Designing a minibinder against a Lactiplantibacillus alpha/beta hydrolase-fold protein

A binder at this site must satisfy two kinds of chemistry at once. The alpha/beta hydrolase-fold protein from Lactiplantibacillus presents a strand whose backbone needs hydrogen-bond partners, flanked by helices rich in aromatic and aliphatic side chains. Nothing here has been measured: the structures and every effect on binding are predictions.

Target sequence: MTHELPTRMRYIFPLSARPEDNYLLGNSMGGYGALRYAFTYPQRFAAVAALSPVTDLKRFHVEQSAIMPDLELAFSPAQMQGTPADLSYLVQQPTNWGTLRVLMATGDQDMLRSMDEAFKPELAAVFKDQFEWQLQPGHHDWRLWNHQLPFAMHWLIKGGWRNV

Starting binder, 66 residues: MTLKEFFKHKEEKLEKLGFKIDITKLGENLYSLAFRINGKNIQIYDFDMDEEDIVEILDEFIELIS

The predicted pose of the binder on its target:
């Protein structure tokens, strides 16, 4: 079994040869996956939007084990630190980020807020004006994400965010 | 409304937008969505929602891009 986090990206449509036609969006663990793919292949995508993403696997494992003691992860955070599974590692590489745009949005009552805020300055330093951060009222739940999703999709293809 | 009913109801508008969606059910209320709109691909991961929620999201999105 691989030590990588499972990606559930279903490649149903072939990616366009033009990166300006390809976008990623995900929430929670799907947000981690979206960010990881975008940071691994920044020349393949125009933009990525992550809603309440898991951004620190070691911290997530520690914090979620305390909240959900039955939680089993398919990975060891220590074995993933400093590897391409680690988002901080990826953005610290001397990569040509091109025109990749990054949106990270997190609910103000989300238990992941503090890890996302800790990742925010790393993204701001690397992506500069190509990075957008949004903190919105809400929790780590589908009530917030269902409300955000249409606007996140619009942000991806039209380059703008509208508050929900 | 179901996804099947929604797509039938919106068929003409979706065709004009060049809109195509593939929805893969990964488990109970767990779906992976992929969109193609006018040649642009949006790949979405791990959305925990029921069919009615997906329809609501699509309806709002289609209105926004119309």
């Amino acid at each position: 079994m691989t030590h990588e986090l499972p990606t559930r990206m279903r490649y149903i449509f072939p990616l366009s040869a033009r990166p300006e036609d390809n976008y990623l969006l995900g929430n929670s663990m799907g947000g981690y996956g979206a960010l990881r793919y975008a940071f691994t292949y920044p020349q393949r995508f125009a933009a990525v939007a992550a809603l309440s993403p898991v951004t620190d696997l070691k911290r997530f494992h520690v914090e979620q084990s305390a909240i959900m003691p039955d939680l089993e992860l398919a990975f060891s955070p220590a074995q993933m630190q400093g590897t391409p599974a680690d988002l901080s590692y990826l953005v610290q590489q001397p990569t040509n980020w091109g025109t990749l745009r990054v949106l990270m949005a997190t609910g103000d009552q989300d238990m992941l807020r503090s890890m996302d805020e800790a990742f925010k300055p790393e993204l701001a330093a690397v992506f500069k004006d190509q990075f957008e951060w949004q903190l919105q009222p809400g929790h780590h739940d589908w009530r917030l994400w269902n409300h955000q999703l249409p606007f996140a999709m619009h942000w991806l293809i039209k380059g703008g965010w509208r508050n929900v | 409304m179901t996804l099947k009913e929604f797509f039938k109801h919106k068929e003409e508008k979706l065709e004009k937008l060049g809109f195509k969606i593939d929805i893969t059910k990964l488990g109970e209320n767990l779906y992976s969505l992929a969109f193609r709109i006018n040649g642009k691909n949006i790949q979405i991961y791990d959305f925990d929602m029921d069919e009615e929620d997906i329809v609501e999201i699509l309806d709002e999105f289609i209105e926004l891009i119309s």

At the start, the binder's third strand pairs with the target backbone from Asp21 to Leu25, while its second helix lies against target Leu149, Pro150 and Met153. Each design alters the current lead, initially this sequence, and is compared with it. Changes always refer to binder residues.

The first design combines K20L and F47L, and computed binding stays about level. Leu20, on the first strand, gains a contact with target Phe13. On the third strand, Phe47 only grazes target Asn27 and Trp142, whereas leucine rests on Leu149. These nonpolar contacts bring no net benefit, and neither change is kept.

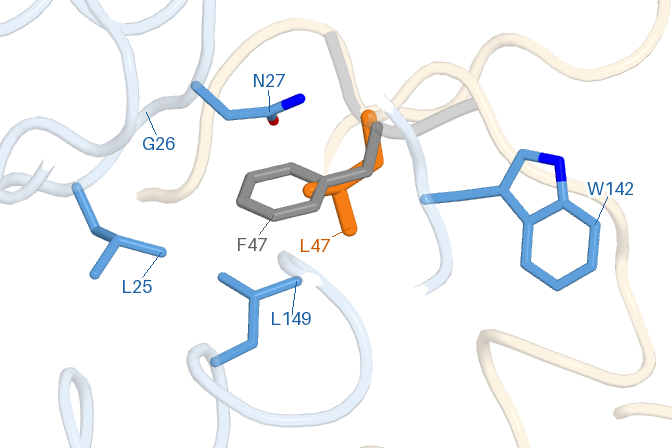
F47L near target Asn27, Trp142 and Leu149, with the old side chain gray, the new one orange and target residues blue. Each close-up shows one of several predicted models, with close polar atoms joined by dashes; a bond that most other predictions lack is treated as absent in the text.

With D46A, the design is predicted to bind far better. Asp46, on the third strand, only brushes target Arg8, Asn27 and Trp142, and alanine makes little contact itself. The binder shifts, however, gaining hydrogen bonds to target Asn27 through the Phe47 backbone and to Asn146 through Asp53, while giving up some packing. Removing a carboxylate from close quarters plausibly lets the strand settle. This becomes the current lead.

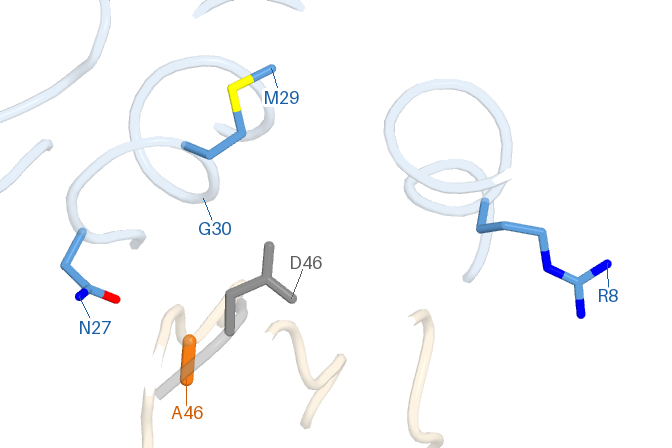
D46A with target Arg8, Asn27, Met29 and Gly30.

K40E ranks worse and is dropped. Lys40, at the start of the third strand, forms a salt bridge with target Asp21. Glutamate finds no lasting partner and the binder adopts a different pose, probably because an attraction has become a repulsion.

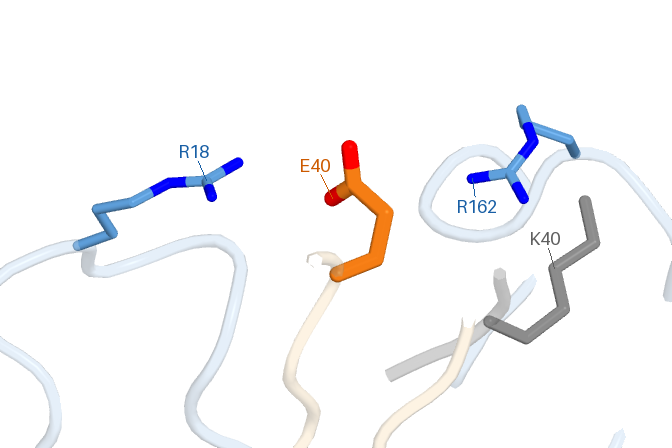
K40E with target Arg18 and Arg162, the old binder laid onto the new pose.

Pairing Y45F with E56N is computed to be roughly neutral. Phenylalanine loses the hydrogen bond from Tyr45 to the target Met9 backbone but keeps the strand pairing and the contacts with target Gly30 and Ala34. On the second helix, Asn56 hydrogen-bonds to target Asn146, which glutamate hardly reaches. Loss and gain may cancel, or both may be minor. The current lead stands.

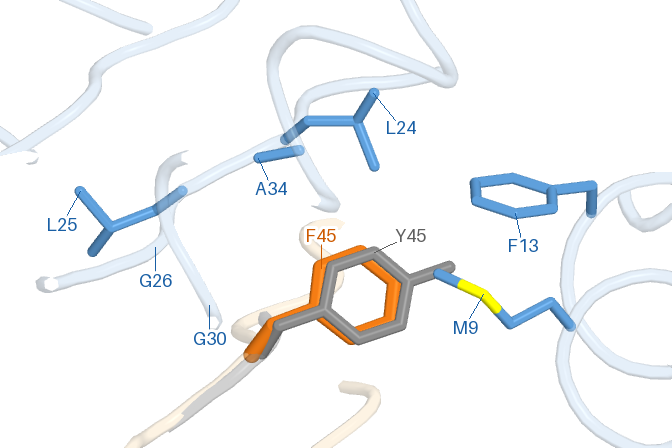
Y45F with target Met9, Leu25, Gly30 and Ala34.

Under I42L and E56H, the modelled interface improves. Ile42 touches target Tyr23, while leucine, branching farther from the backbone, also reaches Leu24 and Trp161. His56 lies against target Asn146, closer than glutamate does. Either could supply the gain, and both enter the current lead.

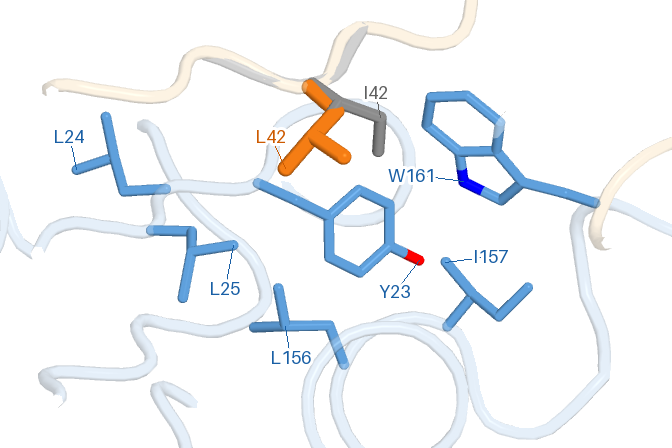
I42L with target Tyr23, Leu24 and Trp161.

Computed binding goes down with L42I and A46S. Isoleucine retains target Tyr23 and Trp161 but loses Leu24. Serine sits against target Trp142, as alanine now does, but brings a hydroxyl to that aromatic surface. The cost could come from either change, and both are discarded.

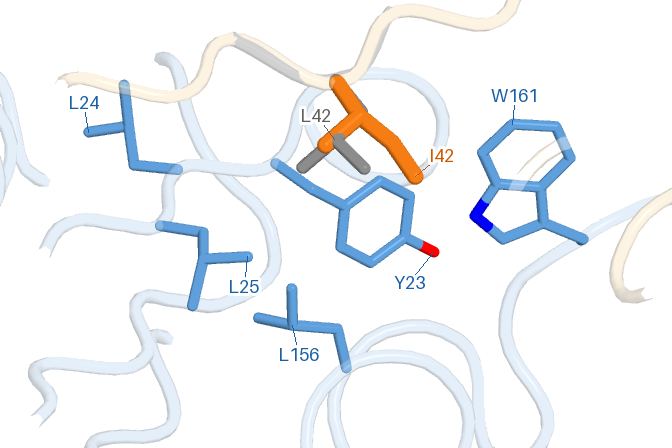
L42I with target Tyr23, Leu24 and Trp161.

G27S together with G39K is computed to be favorable. Ser27, on the first strand, meets target Ala66, where glycine has no steady contact. In the loop before the third strand, Gly39 skims target Ser16 and Asp21, whereas lysine lies near Arg18, a like charge that would not explain a gain. Neighboring Lys40 acquires a hydrogen bond to the target Glu20 backbone, which may help. The current lead takes both changes, with their separate effects unresolved.

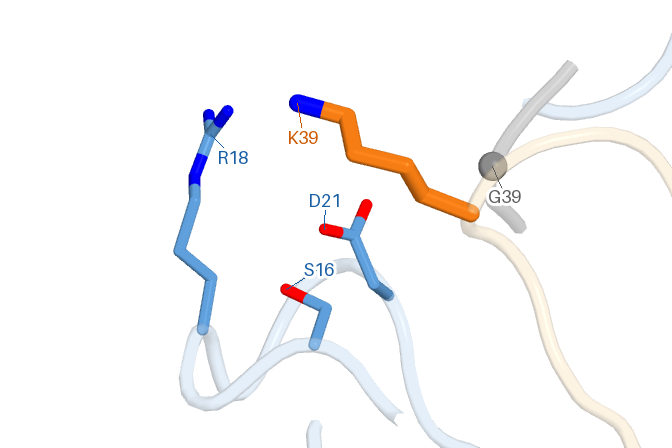
G39K with target Ser16, Arg18 and Asp21.

The design with K39V and E60Q ranks about the same. Valine removes the positive charge near target Arg18 and touches Asp21. On the second helix, glutamine covers target Pro150 just as Glu60 does. Neither charge appears essential, although opposing effects could be hidden, and the pair is not adopted.

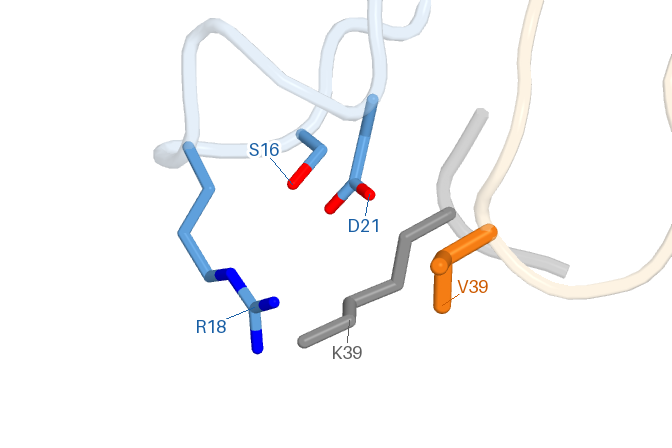
K39V with target Ser16, Arg18 and Asp21.

H56N leaves computed binding essentially unchanged. Histidine lies against target Asn146 and hydrogen-bonds to its backbone, and asparagine likewise offers both packing and a hydrogen bond to that residue. Either polar side chain seems adequate, and His56 stays.

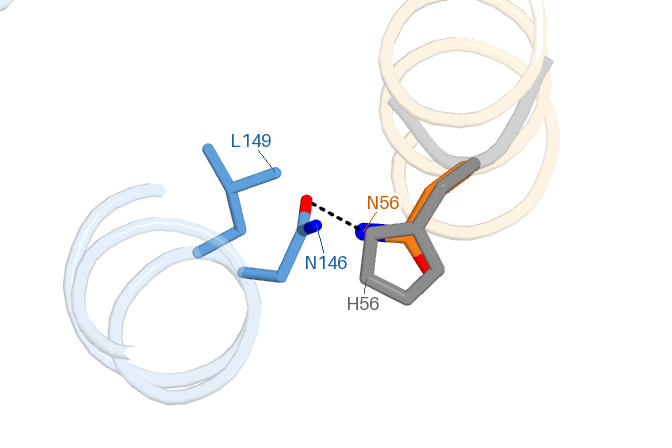
H56N with target Asn146 and Leu149.

With Y45K, the modelled interface deteriorates. Lysine preserves the strand pairing and the tyrosine's contacts with target Gly30, Ala34 and Tyr37, even adding Tyr11 and Gly33. Yet binder Leu42 and Gln43 lose touch with target Leu24. A flexible, charged chain probably suits this largely nonpolar patch less well than a ring, and Tyr45 is retained.

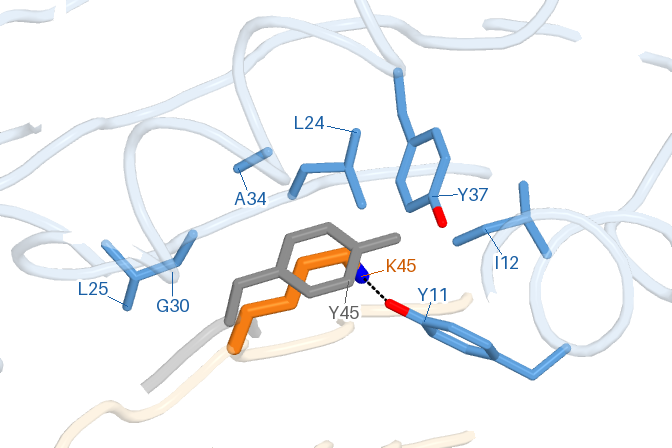
Y45K with target Tyr11, Gly30, Ala34 and Tyr37.

S27H plus A46E is predicted to bind far worse. Histidine loses the serine's contact with target Ala66, and glutamate gives up alanine's place against Trp142, merely brushing Asn27. The binder shifts, and its Leu42 leaves target Leu24 and Trp161. Restoring an acid at position 46 is a likely cause, though histidine may contribute. Neither is kept.

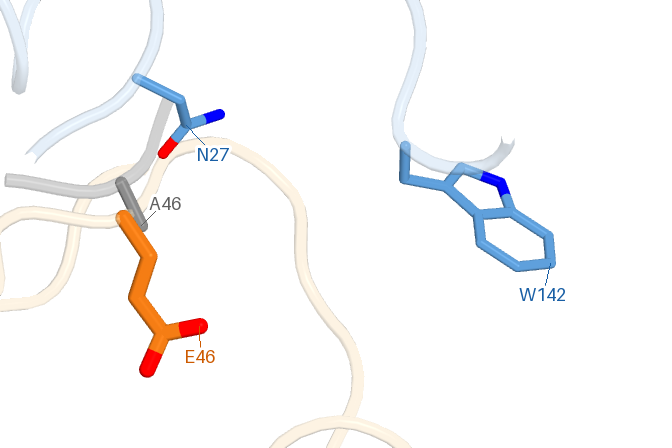
A46E with target Asn27 and Trp142.

A46Q alone is computed to be strongly unfavorable. Glutamine still touches target Trp142, but the pose moves, and binder Lys40 and Leu42 both lose target Trp161. Since glutamine is neutral, charge cannot be the whole difficulty at this position, and bulk probably matters too. Alanine remains.

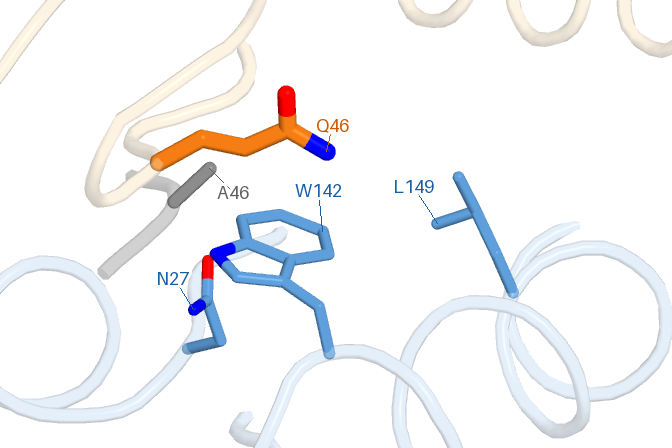
A46Q with target Asn27, Trp142 and Leu149.

When K40E is made in the current lead, computed binding goes down. Glutamate keeps contact with target Trp161 and even hydrogen-bonds to it, but forfeits the lysine's salt bridge to Asp21 and its bond to the Glu20 backbone. It also places a negative charge beside Asp21, supporting the earlier electrostatic reading. The change is rejected.

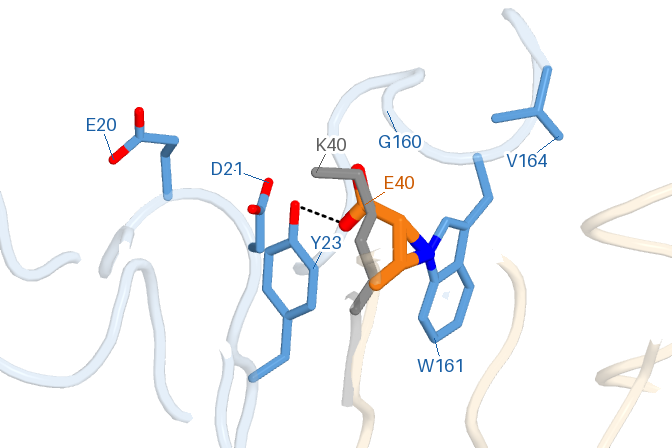
K40E with target Glu20, Asp21 and Trp161.

E60P ranks worse and is set aside. Both residues lie against target Pro150, so the contacts do not explain the result. Proline lacks the amide hydrogen needed within a helix and may distort the binder's second helix.

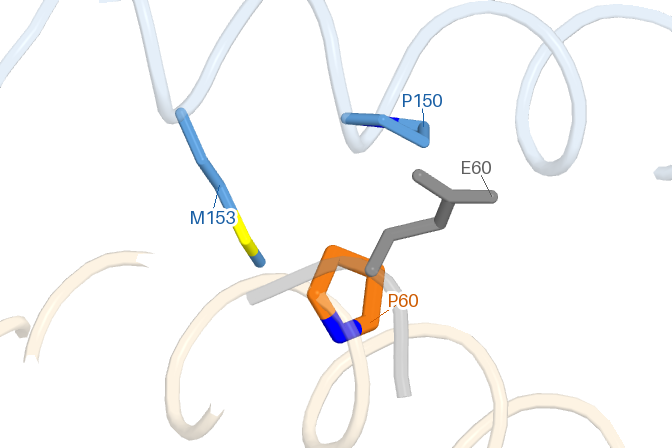
E60P with target Pro150 and Met153.

Combining L42I with A46D sends computed binding sharply down. Isoleucine holds only target Tyr23, losing Leu24 and Trp161. Aspartate presses against target Asn27 and Trp142, where alanine meets just the latter, and the pose shifts. The drop exceeds that of L42I with A46S, which points toward aspartate as a major cause. The current lead is unchanged.

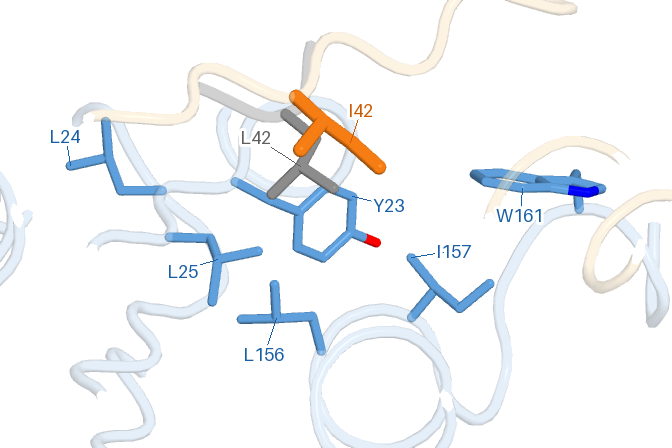
L42I with target Tyr23, Leu24 and Trp161.

A design carrying L30M and M49F is predicted to bind worse. On the second strand, Leu30 only skims target Gly30 and Ile67, while methionine settles on Met29 and Gly30. At loop position 49, phenylalanine replaces methionine against target Trp142. Elsewhere, binder Lys40 loses its bond to target Glu20 and Leu42 loses target Leu24. The new side chains may disturb the strand's seating, and neither is carried forward.

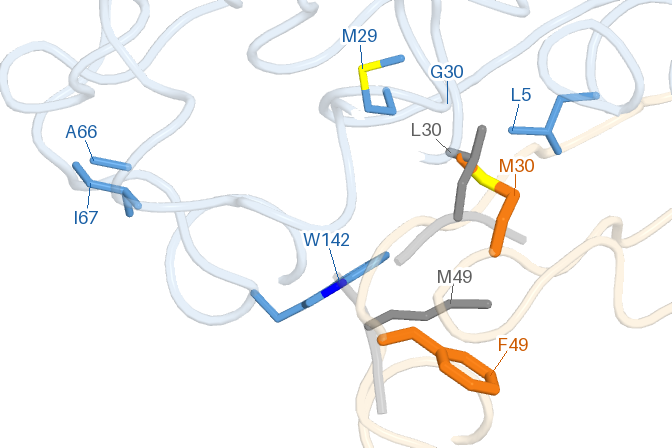
L30M and M49F with target Met29, Gly30, Ile67 and Trp142.

The best design overall carries G27S, G39K, I42L, D46A and E56H. It ranks far better than the start, and its interface is predicted with confidence.

Final binder: MTLKEFFKHKEEKLEKLGFKIDITKLSENLYSLAFRINKKNLQIYAFDMDEEDIVHILDEFIELIS

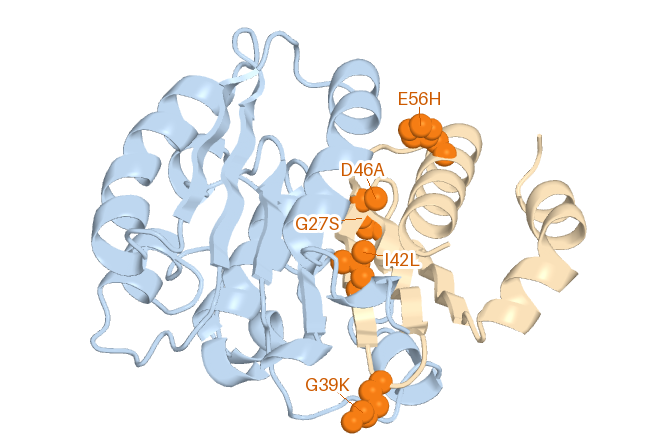
The final complex, with the target pale blue, the binder pale orange and side chains that differ from the start as orange spheres.

The predictions favor a binder whose third strand pairs with the target backbone from Asp21 to Asn27. Along that strand, they favor lysine at 40 for target Asp21, an aromatic ring at 45 over target Gly30 and Ala34, and above all a small, nonpolar alanine at 46 beside target Trp142. Leucine at 42 spans target Tyr23, Leu24 and Trp161, though its benefit is never isolated, nor is that of Ser27 or Lys39.

On the binder's second helix, histidine or asparagine at 56 suits target Asn146, while Ile57, Phe61, Leu64 and Ile65 cover the nonpolar surface formed by target Trp142, Leu149, Met153, Ile157 and Trp161. The predictions argue against an acidic or long side chain at 46, glutamate at 40, lysine at 45 and proline at 60.